Editing a minibinder against DNA polymerase III subunit chi

A phenylalanine in a surface loop marks this site on the chi subunit of bacterial DNA polymerase III, with a tryptophan and two arginines nearby. The starting binder, 82 residues long, laid its first two helices across it. All structures and binding changes here were predicted by computer, and none was measured at the bench.

Target sequence: MSDITFYVLPTASQHERYVFTCKLIEKAYRTGVFCYVLTDDNAQSQRIDDLLWTFRAGSFIPHQIYVGEAPAIPQVLIGTLPPPKDWQNTVLNLSSNCTTANRVLEILDNSEATKATGRQRYRQYKDAGHELTTHKM

Starting binder: NKLERLIEAVREAQRLAREVEDIMEEEEESGEEDEENEREAASIKAEWREFWRMVQEGSDFEDTMDLILDIKEAAKRFLRRQ

Here is the predicted structure of the unmutated complex.
Amino acid sequence: MSDITFYVLPTASQHERYVFTCKLIEKAYRTGVFCYVLTDDNAQSQRIDDLLWTFRAGSFIPHQIYVGEAPAIPQVLIGTLPPPKDWQNTVLNLSSNCTTANRVLEILDNSEATKATGRQRYRQYKDAGHELTTHKM
Amino acid sequence: NKLERLIEAVREAQRLAREVEDIMEEEEESGEEDEENEREAASIKAEWREFWRMVQEGSDFEDTMDLILDIKEAAKRFLRRQ
């Protein structure tokens, strides 16, 4: 059973969705938690990878794209593969698929495509008995 | 061993990086941005980004340690100026 939190943004901007994702990563990082960011494809992964360096002048969050080998030194990981063992505490889900972790953060913008897949995942999580919380931003 | 030395260097550098982050966050929140701080932080970030690339690629240990030591000194210099 996972704790699932949906963040529903008022904007349809993918860029603003990704900036919000970076802010959530930073919040967790400041408490000592290295998130896993689950994406649908490499292009999405590259966007988050680059944005984490640039979204704030004062952000120095260590991160890399995960391709199947977990790093020895803790970092934020970004990828299309399932999170490795030690990155299952907090997963930020930008992908189209449901996932499991101690905490799953679902980040939705107001675009029709994101809302449609997000509604599907919400129902799947609910039907599976996960604990759901929604924040309208 | 080499991995243990690298981990210890990273811990110290991350502590310093957090102090730099805190100062830059305070500037952003207050709106009192310092152009020299912005430039120095950007320079430190560029080296930090390169360091993590080297770690992730398994670059030469001595080169990687040289870079993290340079980053630590740059961060200390930034903090002393505050």

Each step edited the best design so far and was compared with it. Edited residues are the binder's, and the partners they touch are the target's.

1. Valine went in place of Ile7, which packed against the target's Ile73. Predicted binding was essentially unchanged, and the edit was not kept. Valine still reached Ile73, so the extra carbon seemed dispensable.

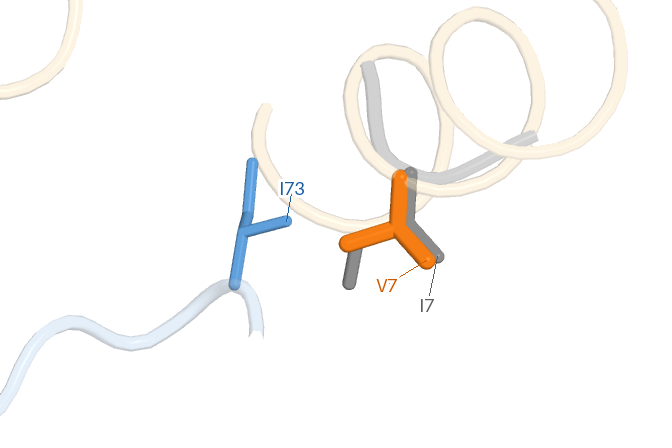
Valine in place of Ile7 beside Ile73, with the old side chain gray, the new one orange and target residues blue. Each close-up shows one of several predicted models, with close polar atoms joined by dashes; some don't hold up in repeat predictions, and the text doesn't count them.

2. Glutamate in place of Arg11 came with alanine in place of Arg15; neither arginine had a steady partner. Predicted binding improved, and both edits were carried forward. The new residues also lacked steady contacts, leaving the gain unexplained, though less positive charge may suit a site bearing arginines.

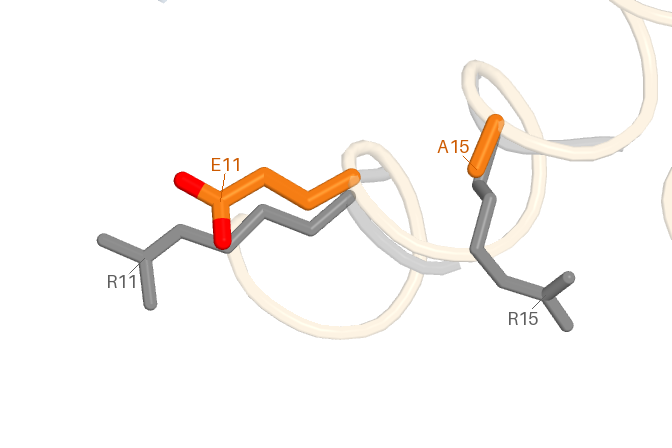
Glutamate in place of Arg11 and alanine in place of Arg15, with no target residue close enough to draw.

3. Glutamate was put in place of Lys45, which hydrogen-bonded to the backbone of Trp53, Arg56 and Ala57 and lay against Trp53 and Phe60. Predicted binding was greatly reduced. Glutamate kept the packing but lost those bonds, probably because a carboxylate cannot donate to backbone carbonyls as lysine can.

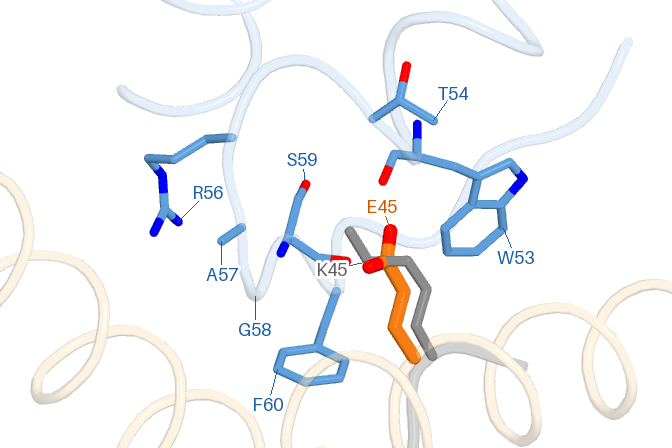
Glutamate in place of Lys45, by the target's Trp53 to Phe60 stretch.

4. This step tried glutamate in place of Val20, which packed on Phe60, and glutamine in place of Arg49, which rested on Trp53. A large reduction in predicted binding followed. The binder could not be placed reliably, so its new contacts were unknown. Burying a charge beside Phe60 was a plausible cost.

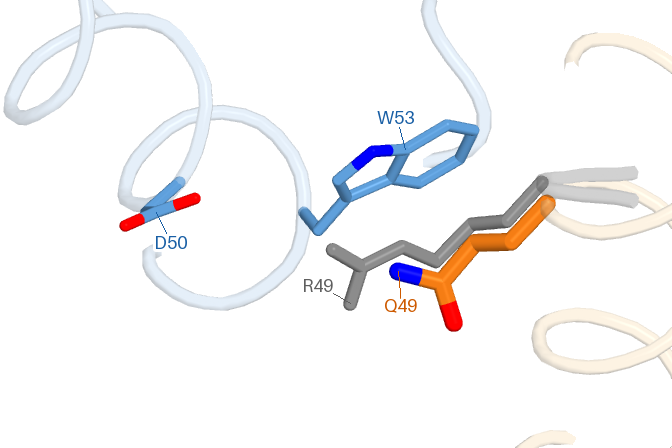
Glutamine in place of Arg49, near Asp50 and Trp53.

5. Leucine in place of Gln14, which grazed Pro62, was paired with glutamate in place of Asp22, which grazed Arg30. Predicted binding was reduced. Leucine packed against Pro62, while glutamate found no steady partner; the two effects could not be separated.

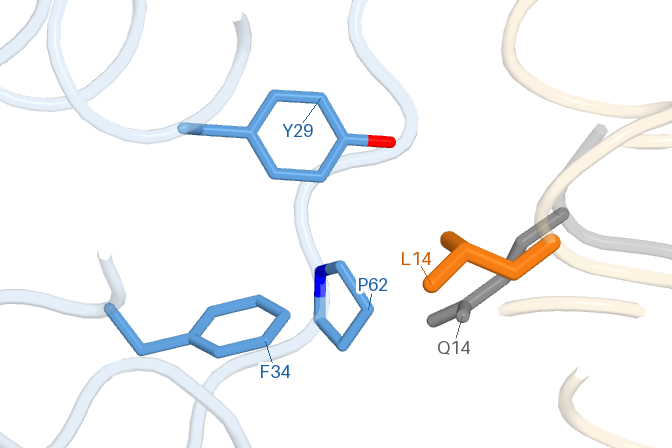
Leucine in place of Gln14, with Tyr29, Phe34 and Pro62.

6. Tyrosine went in place of Met24, which lay against Gly58. The edit sharply reduced predicted binding. Tyrosine touched both Ala57 and Gly58, but a rigid ring may have fitted this loop less well than flexible methionine.

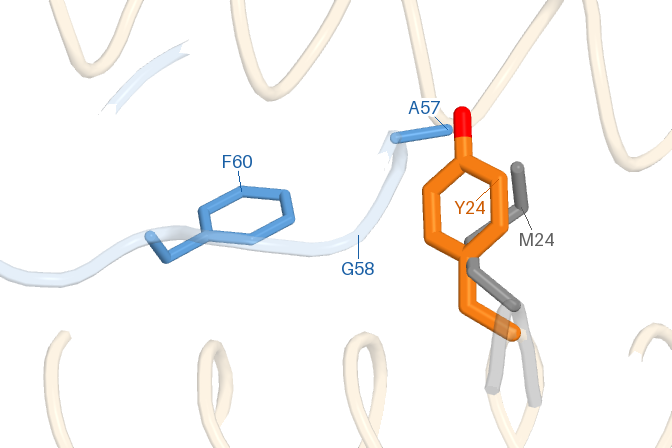
Tyrosine in place of Met24, with Ala57, Gly58 and Phe60.

7. Methionine was tried in place of Gln14, at the rim of Pro62. Predicted binding stayed about level, and glutamine remained. Methionine packed on Tyr29 and Pro62, yet, as in step 5, added nonpolar contact here brought no evident benefit.

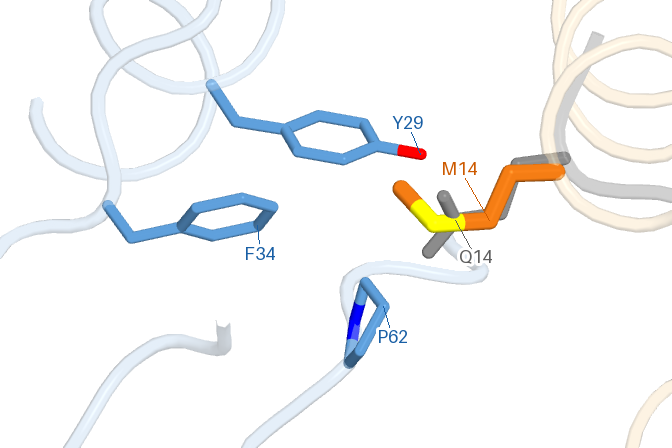
Methionine in place of Gln14, with Tyr29, Phe34 and Pro62.

8. Leucine in place of Trp52 came with alanine in place of Gln56. The tryptophan spanned Trp53, Pro62, Ile73 and Gln75, while the glutamine brushed Gln64 and Ile65. Together they reduced predicted binding. Alanine only skimmed Gln64, and leucine lost Ile73 and Gln75, suggesting that this patch needed a broad side chain.

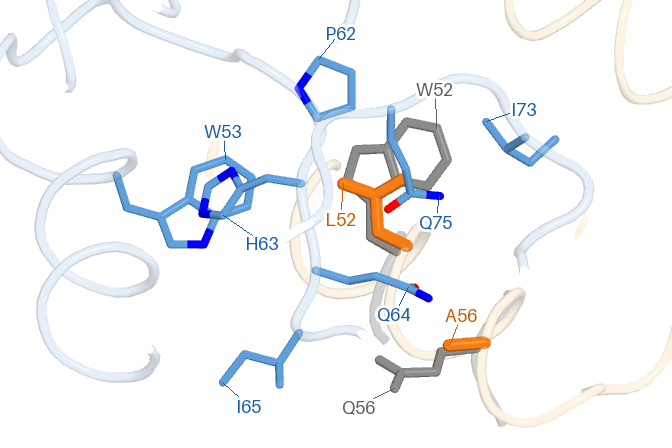
Leucine in place of Trp52 and alanine in place of Gln56, with the target's Trp53, Pro62, Gln64, Ile73 and Gln75.

9. Valine went in place of Arg18, which packed against Arg30. Predicted binding was reduced. Valine merely grazed Tyr29, so arginine's long reach apparently outweighed any repulsion between like charges.

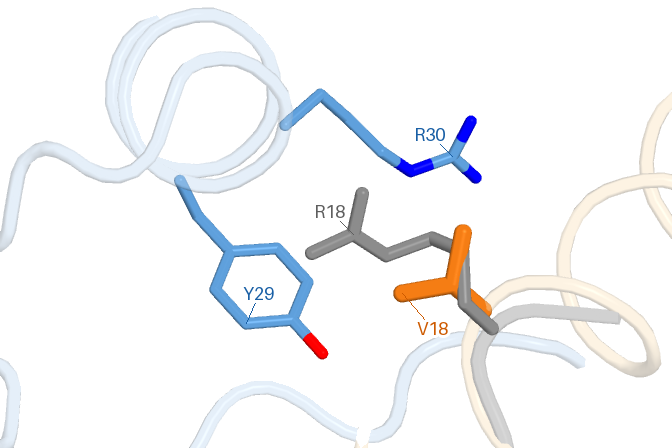
Valine in place of Arg18, near Tyr29 and Arg30.

10. Phenylalanine was put in place of Ala75, a third-helix residue with no steady target contact. Predicted binding improved, and the edit joined the best design so far. The new ring reached Phe60, probably enclosing it more fully in nonpolar surface. The binder's Glu21 also gained packing and a hydrogen bond with Tyr29.

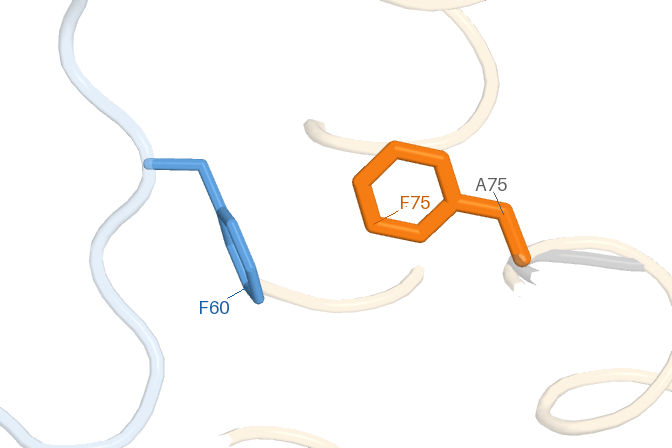
Phenylalanine in place of Ala75, beside the target's Phe60.

11. Alanine in place of Glu4, which had no steady partner, accompanied valine in place of Ile7, which touched Ile73. Predicted binding hardly moved, and neither was kept. Alanine made no lasting contact and valine only brushed Ile73, suggesting that this end of the helix contributed little.

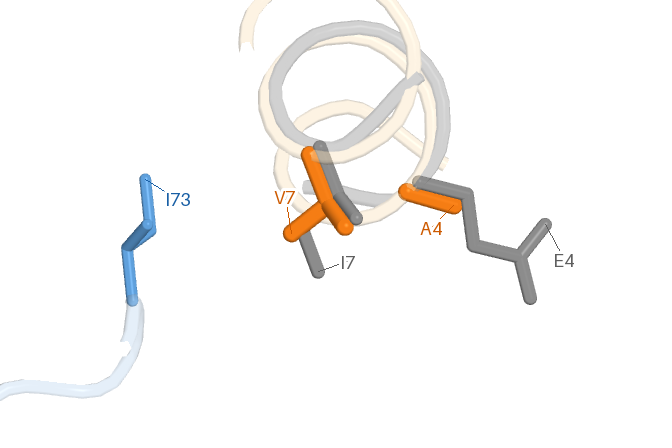
Alanine in place of Glu4 and valine in place of Ile7, with Ile73.

12. Methionine in place of Gln14, which skimmed Phe34 and Pro62, was combined with lysine in place of Gln56, by now hydrogen-bonded to Gln64, Gln75 and the His63 backbone. Predicted binding was about the same, so both were dropped. Methionine again met Tyr29 and Pro62. Lysine packed on Gln64 without the hydrogen bonds, which perhaps offered little over bonding to water.

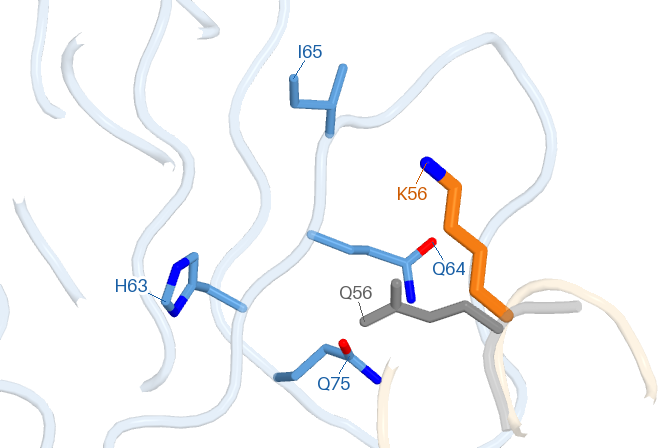
Lysine in place of Gln56, with the target's His63, Gln64, Ile65 and Gln75.

13. This step put leucine in place of Ile44, which packed on Phe60, and glutamate in place of Lys45, which bonded to the backbone of Trp53, Arg56, Ala57 and Ser59. Predicted binding was reduced. Leucine kept Phe60, while glutamate left Trp53 and bonded to the Gly58 and Ser59 backbone instead. Given step 3, losing lysine was the likelier cause.

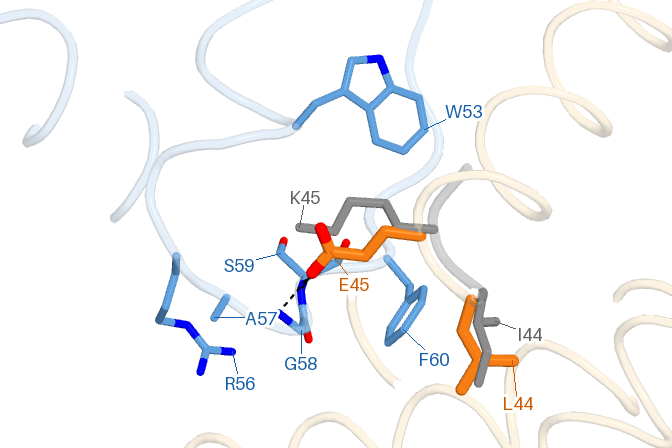
Leucine in place of Ile44 and glutamate in place of Lys45, with Trp53 and the Arg56 to Phe60 loop.

14. Alanine went in place of Val10, another neighbour of Ile73. Predicted binding was practically unchanged, and valine stayed. Alanine still touched Ile73, although the binder's Leu6 lost it; close packing there seemed optional.

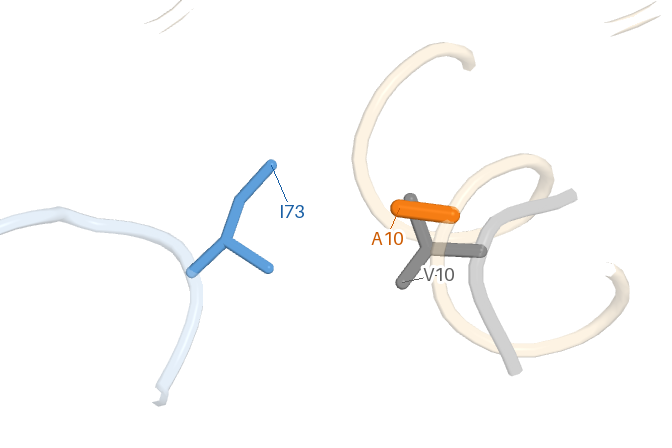
Alanine in place of Val10, beside Ile73.

15. Threonine in place of Arg49 came with glycine in place of Gln56. The arginine formed a salt bridge with Asp50 and lay on Trp53; the glutamine bonded to His63, Gln64 and Gln75. Predicted binding held roughly steady, and the pair was not adopted. Threonine kept only Trp53, and glycine scarcely met Gln64. This tolerance pointed to the Val20 and Trp52 edits as the likelier costs in steps 4 and 8.

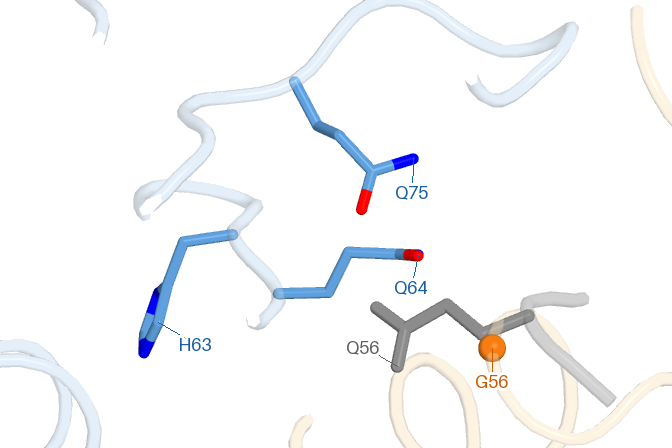
Glycine in place of Gln56, near the target's His63, Gln64 and Gln75.

16. Glutamate was tried in place of Arg5, which had no steady partner. No clear change in predicted binding resulted, and arginine stayed. Glutamate found no partner either, so making the binder more negative did not help everywhere.

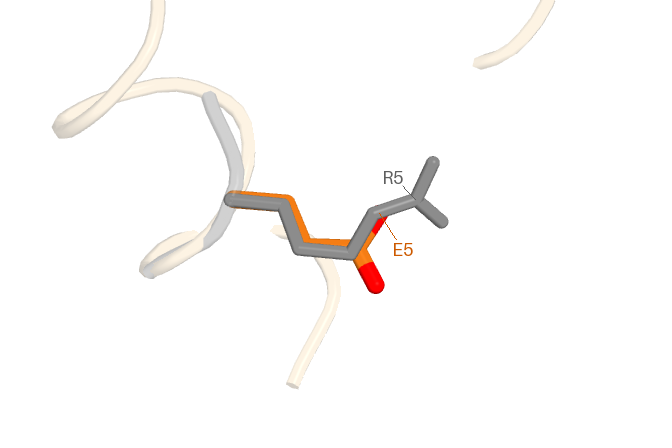
Glutamate in place of Arg5, with no target residue close enough to draw.

17. Tryptophan in place of Glu28, salt-bridged to Arg56, was paired with tyrosine in place of Ala41, which grazed Ala57 and Phe60. Predicted binding was much reduced. Tryptophan packed on Arg56, tyrosine touched Phe60 and hydrogen-bonded to Ser59, and the binder's Glu21 lost Tyr29. The missing salt bridge, crowding of the loop, or both may have been responsible.

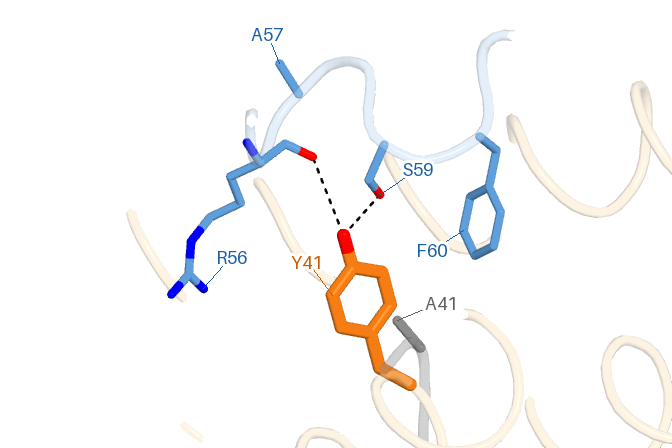
Tyrosine in place of Ala41, with Arg56, Ala57, Ser59 and Phe60.

18. Valine went in place of Ile7, still packed on Ile73. Predicted binding was effectively unchanged, and isoleucine was retained. Valine made only glancing contact, again suggesting a forgiving edge.

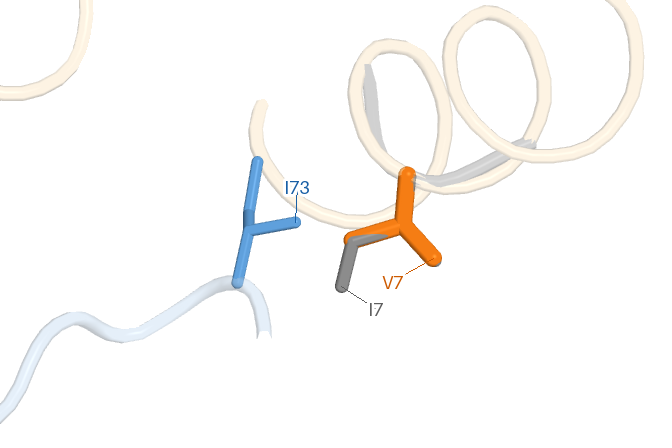
Valine in place of Ile7, next to Ile73.

The best design overall came from step 10, with glutamate in place of Arg11, alanine in place of Arg15 and phenylalanine in place of Ala75. Its interface was modelled with confidence, and predicted binding was greatly improved over the start.

Final binder: NKLERLIEAVEEAQALAREVEDIMEEEEESGEEDEENEREAASIKAEWREFWRMVQEGSDFEDTMDLILDIKEAFKRFLRRQ

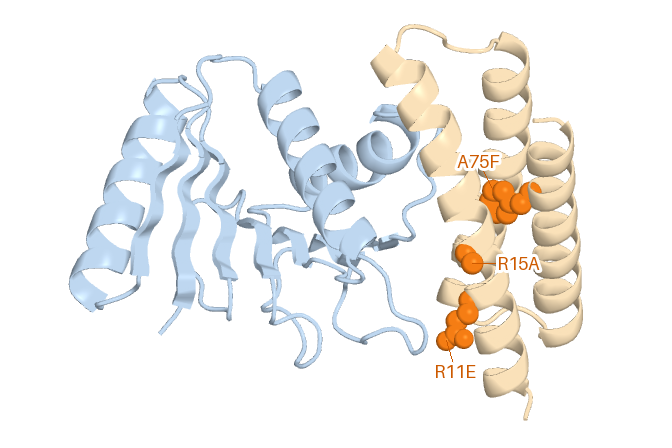
The final complex, with the target pale blue, the binder pale orange and the side chains that differ from the start as orange spheres.

The predictions favored surrounding the target's Phe60 with nonpolar side chains: the binder's Ala17, Val20, Ile44, Trp48 and Phe75. They also favored lysine at binder position 45 to bond with the loop backbone, flexible methionine at 24, a long side chain at 18 and probably a broad aromatic at 52. The binder's Glu11 and Ala15 helped as a pair, while its Asp22, Glu25 and Glu28 complemented the target's Arg30 and Arg56, though none of these was tested alone. Binder positions 7, 10 and 56 tolerated smaller residues.

The edits to avoid, by these predictions, were glutamate at binder position 45, probably a charge at 20, shortening 18 or 52, and large rings at 24 or at 28 and 41 together.